# Redesigning a helical minibinder against a DUF1871 domain-containing protein

The surface covered by the binder was a patch of helices and loops on a DUF1871 domain-containing protein from Bacteroidota. It mixed acidic side chains with leucines, an isoleucine and tyrosines. All structures and outcomes below were computed, so the effects on binding are reasonable forecasts and not measurements.

Target sequence, possibly a single domain of the protein: MKNIIKGINQILAEWDPLDLGGDISSDEYQSYVPQIMKHIKNEKSLTYCLEQIFINNLETGYDRNNDEHKKKLAAVVEKIIKLQT

Starting sequence of the 93-residue minibinder: SMAAQLDYIRDFIQELKDKGYISPATFKSWGDALRDMMMLYNRILKLQKQIAEGTGGDPEDLKQQLQENQEELEQMMDDMIQQLEQAEQENSQ

Here is the predicted structure of the unmutated complex.
């Protein structure tokens, strides 16, 4: 469980949707980890959770109709789900 | 531009950390502030797009929100730059 939490934080930091830079980003997305943990066993709910974080909290300009945005988000979802294996 | 100033602040925070001029606690606090500024900047971009596209409600209300958010971000950036410059000056002598 602690390894999954650290893994999620590392994935978010590497993704760095706010472009904070590697050292800063390593410690700036931790607040989303508890919310993400609630959804790690269901790919659809995890995808929705991350989309809500992007649209509503980070306001990144994420567009569900943009294929490149969806592809990048799907890669993050896949990395998080793989932490459980 | 605001984007250039945010990039400058990000790079300056990192520089001072690398030089050992700021404590880990200060680095965390300034990283938190940079995150908040980046989120506010994204909100400003959203408001500008809404005004340009004629979406999101009354354009005069959106313009007032835009001005308020711009003033807030400018103040946050000015405050951060002042702190960065003070930390650099105090440690480079």
């Amino acid at each position: 469980m602690k390894n999954i939490i650290k893994g999620i934080n590392q994935i978010l930091a590497e993704w760095d949707p706010l472009d904070l830079g590697g050292d800063i980003s390593s410690d700036e997305y931790q607040s989303y980890v508890p919310q993400i943990m609630k959804h790690i066993k269901n790919e659809k709910s995890l995808t929705y959770c991350l989309e809500q974080i992007f649209i509503n909290n980070l306001e990144t300009g994420y567009d569900r109709n943009n294929d490149e945005h969806k592809k990048k988000l799907a890669a993050v979802v896949e990395k998080i789900i793989k932490l459980q294996t | 531009s605001m984007a250039a100033q945010l990039d400058y602040i990000r790079d300056f925070i990192q520089e001072l950390k690398d030089k050992g001029y700021i404590s880990p606690a200060t680095f965390k606090s300034w990283g938190d502030a940079l995150r908040d500024m980046m989120m506010l900047y994204n909100r400003i971009l959203k408001l500008q797009k809404q005004i340009a596209e004629g979406t999101g409600g009354d354009p005069e209300d959106l313009k007032q929100q835009l001005q308020e958010n711009q003033e807030e971000l400018e103040q946050m950036m000015d405050d951060m730059i002042q702190q960065l410059e003070q930390a650099e000056q105090e440690n480079s002598q």

On the target, one loop presented Leu18, Asp19 and Leu20. Helical segments supplied Asp23, Ile24, Asp27, Glu28, Tyr29 and Tyr32, while Asn57, Leu58 and Glu59 lay where a helix ran into another loop. The binder's first helix lay against target Asp19, Leu20, Asp23 and Ile24, and its second stretched from Asp23 across the leucines to Glu59.

Each mutant was compared with the parent sequence, meaning the best design up to that point. All replacements were made in the binder.

## Met38Lys + Lys46Arg

This mutant was predicted to bind better than the starting design. Met38, in the second helix, had rested on target Leu18 and Leu20. Lys38 kept the Leu18 contact and added a hydrogen bond to the backbone of Asp19, as befits a side chain with a hydrocarbon stem and a polar tip. Farther along the helix, Lys46 had only grazed target Glu59, whereas Arg46 formed a salt bridge with it.

Either replacement, or both, could have produced the gain. The mutant became the parent sequence.

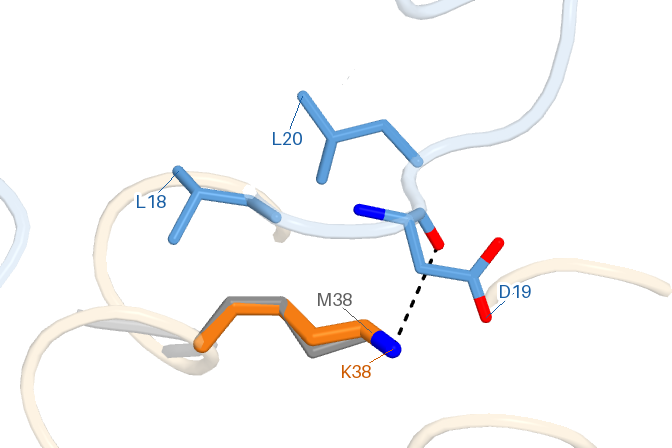
Met38Lys beside target Leu18, Asp19 and Leu20, with the old side chain in gray, the new one in orange and the target's residues in blue. Only one of the repeated predictions is pictured each time, with dashes for its possible hydrogen bonds; a bond that most other predictions lack is treated as absent in the text.

## Lys28Asp

Predicted affinity fell with Lys28Asp. From the second helix, Lys28 had formed salt bridges with target Asp27 and Glu28, lain against Asp27 and donated a hydrogen bond to its backbone. The shorter aspartate retained only a faint contact with Glu28. Reversing the charge opposite an acidic pair probably traded attraction for repulsion, and the parent sequence kept its lysine.

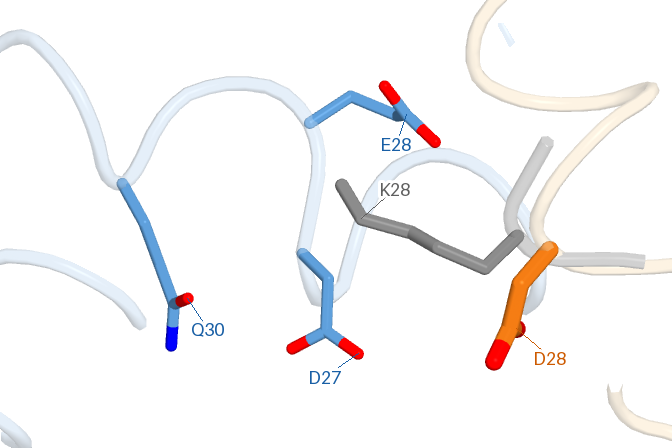
Lys28Asp with target Asp27, Glu28 and Gln30.

## Gln14Glu + Lys38Ala

Together these replacements were predicted to destabilize the complex severely. Gln14, in the first helix, had touched target Asp23 and hydrogen-bonded to it. Glu14, which lacked the amide donor and shared the aspartate's charge, lay against Ile24 instead. Ala38 still met target Leu18 but could not make the lysine's hydrogen bond to the Asp19 backbone.

Elsewhere, binder Arg10 lost its salt bridge with Asp19, and binder Asn42 shifted its hydrogen bond from the backbone of Leu58 to that of Glu59. The loss of donors facing an acidic surface was a plausible cause, though it could not be assigned to one position. Neither replacement was kept.

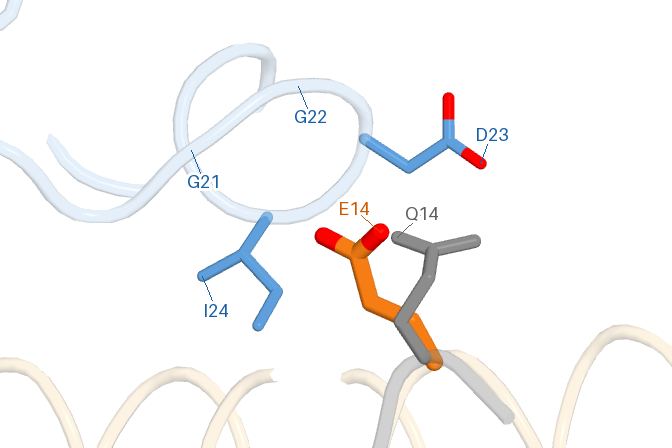
Gln14Glu with target Gly21, Gly22, Asp23 and Ile24.

## Phe27His

Phe27His was predicted to be harmless, but no improvement. Histidine at this second-helix position covered target Asp23 and Ile24, as phenylalanine had, suggesting that either flat ring could serve. Binder Gln14 lost some contact with Asp23 and binder Lys28 lost its salt bridge with Asp27, at little apparent cost. Phe27 stayed in the parent sequence.

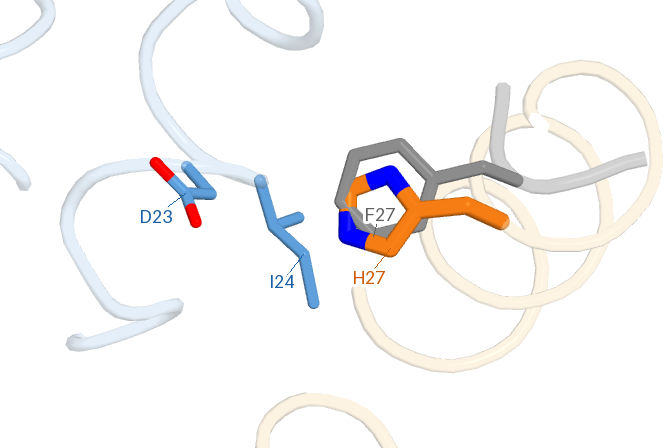
Phe27His against target Asp23 and Ile24.

## Asp32Glu

The Asp32Glu mutant was expected to be a weaker binder. Asp32, in the second helix, had made a backbone-mediated hydrogen bond with target Glu28 despite the closeness of their negative charges. Glutamate, one methylene longer, preserved the unfavorable pairing and lost the bond, which may explain the decline. The replacement was discarded.

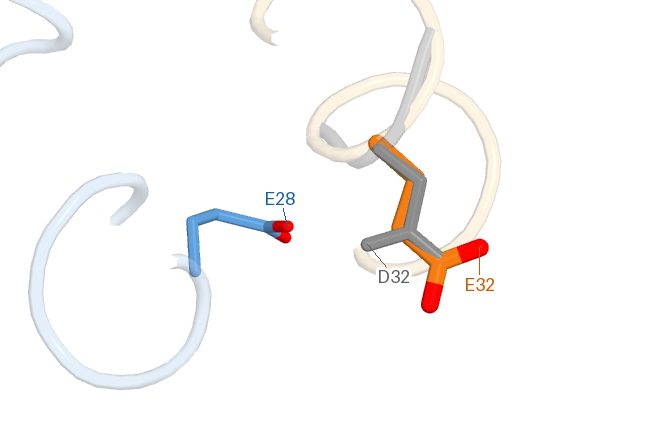
Asp32Glu next to target Glu28.

## Arg35Leu + Arg43His

Predicted affinity hardly moved when these second-helix arginines were replaced. Arg35 had lain across target Leu20 and Glu28, forming a salt bridge with the latter, while Leu35 touched only Leu20. His43 stayed against target Glu59, with a hydrogen bond in place of the arginine's salt bridge. Binder Met39 also lost contact with target Leu18.

Neither salt bridge appeared essential, although opposing effects could have canceled. The parent sequence was unchanged.

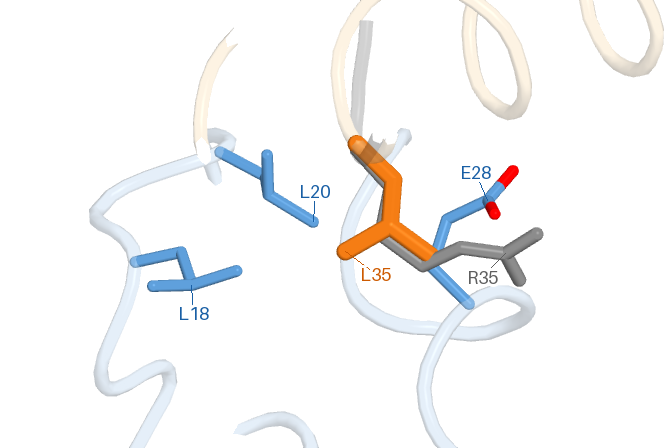
Arg35Leu with target Leu18, Leu20 and Glu28.

## Met39Val

Met39Val was predicted to stabilize the complex. Both side chains, projecting from the second helix, met target Leu18 and Leu58, so the contacts alone did not explain the gain. A compact valine may have fitted these leucines with less loss of conformational freedom than a flexible methionine. This mutant became the parent sequence, now carrying Lys38, Val39 and Arg46.

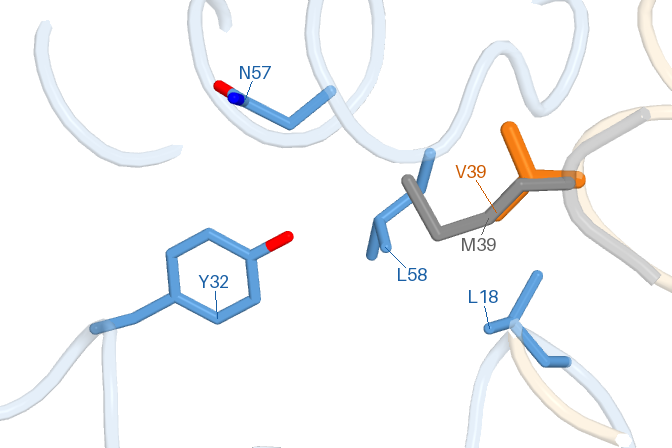
Met39Val among target Leu18, Tyr32, Asn57 and Leu58.

## Leu34Phe

The Leu34Phe mutant was predicted to bind about as well as the parent sequence. Leu34, in the second helix, had touched target Leu20, and the larger ring reached Ile24 as well. Binder Gln14 gained a hydrogen bond to the backbone of target Asp23, binder Lys17 settled against the same aspartate, and binder Lys38 met Leu20.

Meanwhile, target Asp19 lost both its salt bridge with binder Arg10 and its unfavorable proximity to binder Asp7. The gains and losses apparently balanced, and Leu34 was retained.

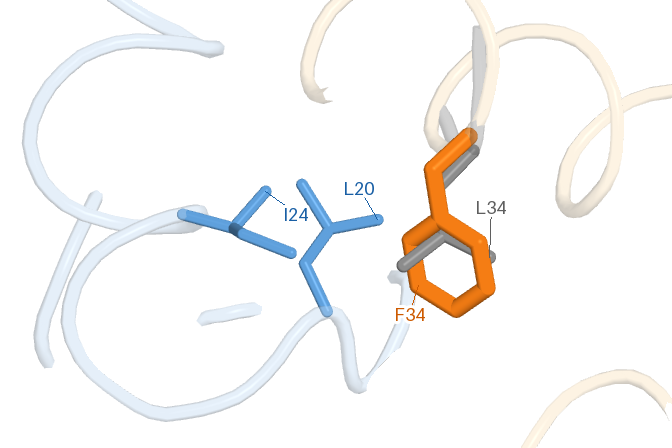
Leu34Phe with target Leu20 and Ile24.

## Asp32His + Val39Lys

Predicted affinity dropped sharply for this pair. His32 removed the like-charge pairing with target Glu28, kept the backbone-mediated hydrogen bond, and added another hydrogen bond and close contact with that residue. Lys39, however, gave up the valine's fit against target Leu18 and Leu58 and merely brushed Leu18, Tyr32 and Asn57.

Binder Lys38 gained contact with Leu20, but binder Ile13 left Ile24, and binder Lys28 lost its packing and hydrogen bond with Asp27. A charged group at a nonpolar site was a likely liability, although the histidine could also have contributed. Both replacements were dropped.

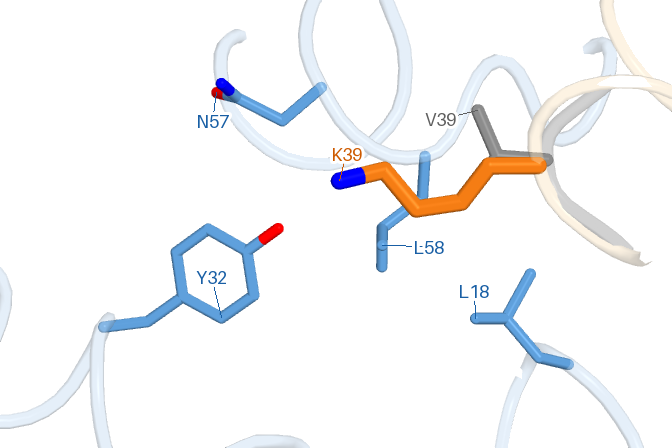
Val39Lys with target Leu18, Tyr32, Asn57 and Leu58.

## Arg43Gln

Arg43Gln left predicted binding essentially unchanged. Glutamine remained against target Glu59 and exchanged the salt bridge for a hydrogen bond. As the histidine mutant had suggested, a positive charge seemed dispensable here, perhaps because binder Arg46 also paired with Glu59. The parent sequence kept Arg43.

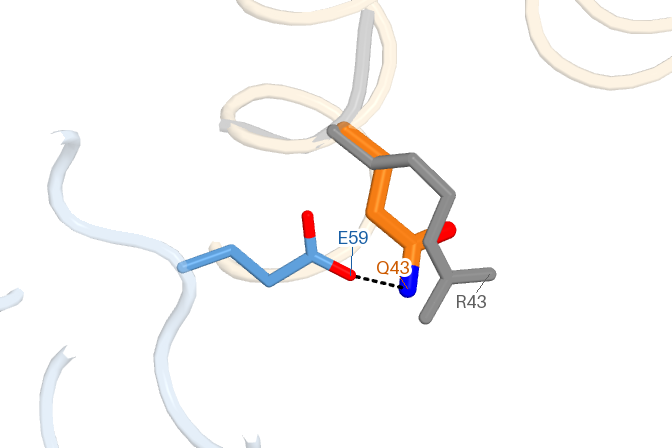
Arg43Gln beside target Glu59.

## Arg10His

Arg10His was predicted to be harmful. From the first helix, Arg10 had formed a salt bridge with target Asp19 while lying against Leu20. Histidine, shorter and mostly neutral, offered only a hydrogen bond to the Leu20 backbone. Binder Lys38 gained contact with Leu20 and binder Asp7 no longer sat near Asp19, but these shifts apparently did not make up for the arginine. The mutant was set aside.

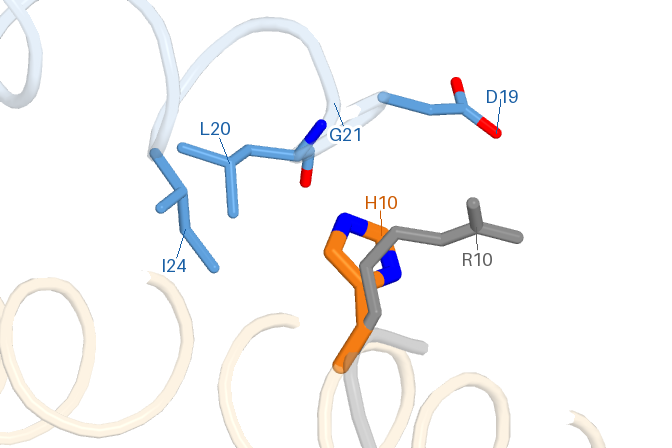
Arg10His with target Asp19, Leu20, Gly21 and Ile24.

## Arg10Tyr

With tyrosine at the same position, the mutant was predicted to bind much worse. The ring lay against target Gly21 and Ile24, abandoning the arginine's contacts with Asp19 and Leu20. Binder Lys38 and Asp7 changed as they had with histidine. In addition, binder Ile13 lost contact with Ile24 and binder Gln14 no longer packed against Asp23.

Both results suggested that this site suited a long, positive side chain, and the bulkier ring may also have disturbed its neighbors. Arg10 was retained.

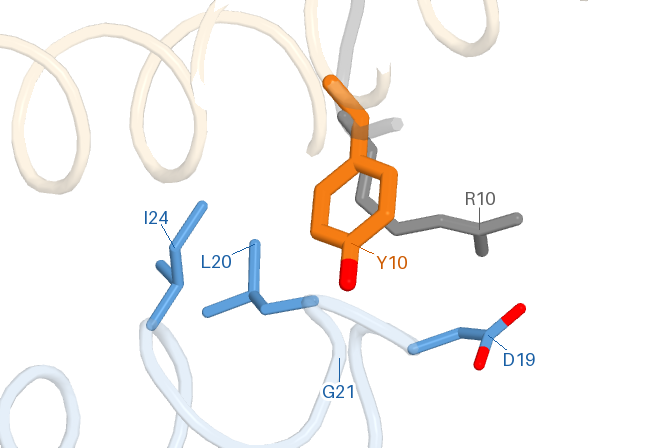
Arg10Tyr with target Asp19, Leu20, Gly21 and Ile24.

## Val39Lys + Gln48Glu

This combination was expected to make a weaker binder. Here Lys39 kept the valine's contacts with target Leu18 and Leu58, and also touched and hydrogen-bonded to Asn57. Position 48, in the second helix, had no persistent target contact as either glutamine or glutamate.

The added contacts did not account for the decline. Confining a charged amine beside leucines may have cost more than the hydrogen bond returned, consistent with the earlier Lys39 mutant. An indirect effect of the extra negative charge at position 48 could not be excluded. Neither replacement was carried forward.

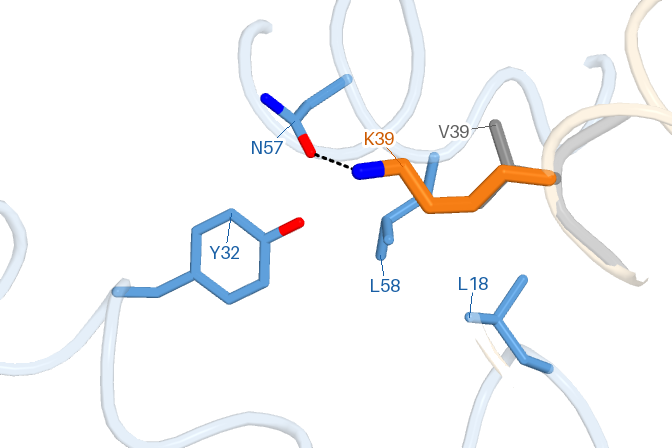
Val39Lys beside target Leu18, Tyr32, Asn57 and Leu58.

## Arg35Tyr

Predicted affinity rose with Arg35Tyr. Arginine had touched target Leu20 and formed a salt bridge with Glu28. Tyrosine gave up that bridge but nestled among target Leu18, Leu20, Glu28, Tyr29 and Leu58 and hydrogen-bonded to Tyr32. Binder Val39 lost its contact with Leu58, which the new ring now met.

A broad ring with a polar tip probably filled this largely nonpolar site better than arginine. Leucine, tried earlier alongside Arg43His, had reached only Leu20, suggesting that hydrophobicity alone was insufficient. The mutant became the parent sequence.

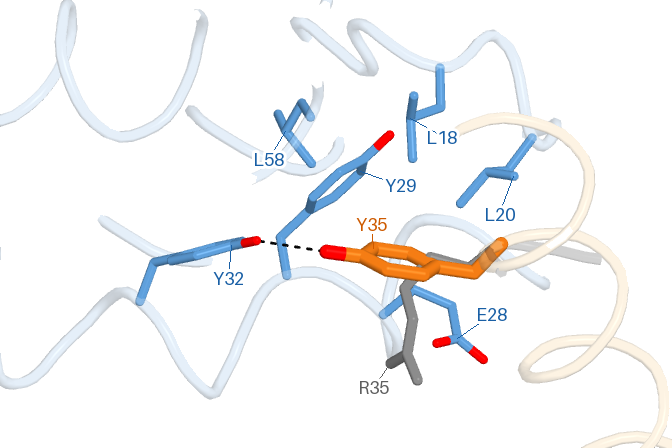
Arg35Tyr among target Leu18, Leu20, Glu28, Tyr29, Tyr32 and Leu58.

## Leu34Met + Asn42Leu

These second-helix replacements were predicted to be very harmful. Met34 only skimmed target Leu20 and Ile24, where leucine had rested firmly on Leu20. Leu42 still touched target Glu59 but had no amide to reproduce the hydrogen bond from Asn42 to the Leu58 backbone. Binder Lys38 also lost a hydrogen bond to the backbone of Leu18, while binder Lys17 gained contact with Asp23.

Looser packing and unsatisfied backbone groups could both have mattered, and their effects were not separated. The parent sequence stood.

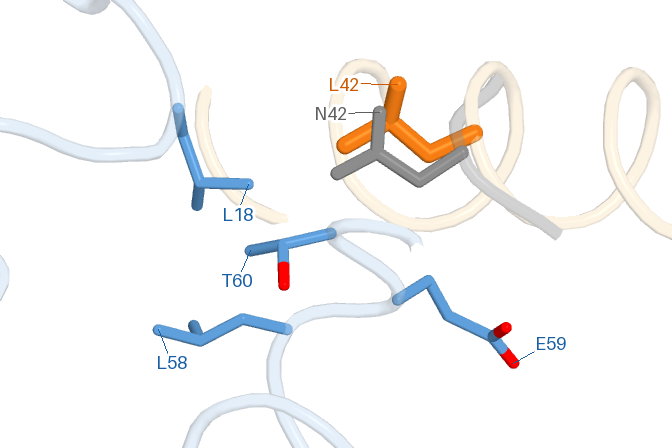
Asn42Leu with target Leu18, Leu58, Glu59 and Thr60.

## Arg43Met

Arg43Met was predicted to be neutral. Methionine lay against target Glu59 without a salt bridge or hydrogen bond. Taken with the histidine and glutamine mutants, this suggested that position 43 did not need a polar interaction with Glu59. The replacement was not adopted.

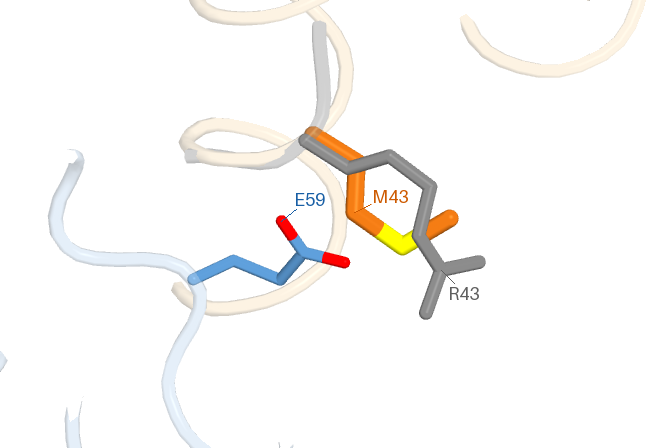
Arg43Met beside target Glu59.

## Arg35Tyr + Met38Lys + Met39Val + Lys46Arg

The best design overall carried these four replacements, all in the second helix. It was predicted to bind far better than the starting design, and its interface was modelled with confidence.

Final sequence: SMAAQLDYIRDFIQELKDKGYISPATFKSWGDALYDMKVLYNRILRLQKQIAEGTGGDPEDLKQQLQENQEELEQMMDDMIQQLEQAEQENSQ

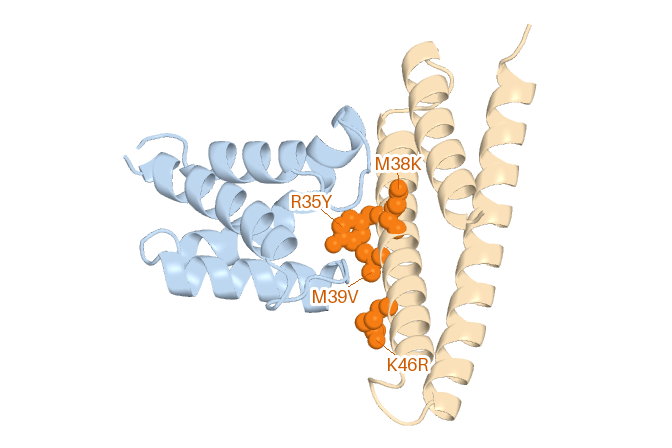
The whole final complex, with the target in pale blue, the binder in pale orange and the side chains that differ from the start as orange spheres.

## What the predictions favored for this target

The predictions favored a nonpolar center bordered by positive charges and hydrogen-bond donors. At the center, binder position 35 did best with tyrosine, which spanned the target's leucines and bonded to Tyr32. Position 39 favored a compact valine beside target Leu18, and position 34 accepted leucine or phenylalanine against Leu20.

At the border, single replacements supported keeping binder Arg10 opposite target Asp19 and binder Lys28 opposite Asp27 and Glu28. Evidence from paired replacements, and therefore less certain, favored binder Gln14 at Asp23, Lys38 and Asn42 as donors to the target backbone, and Arg46 at Glu59. Position 27 tolerated histidine, and position 43 tolerated varied side chains.

The changes to avoid, by these predictions, were rings at position 10, aspartate at position 28 and glutamate at position 32. Lysine at position 39 and the removal of donors at positions 14, 38 or 42 also warranted caution, since they appeared only in mutants predicted to bind worse.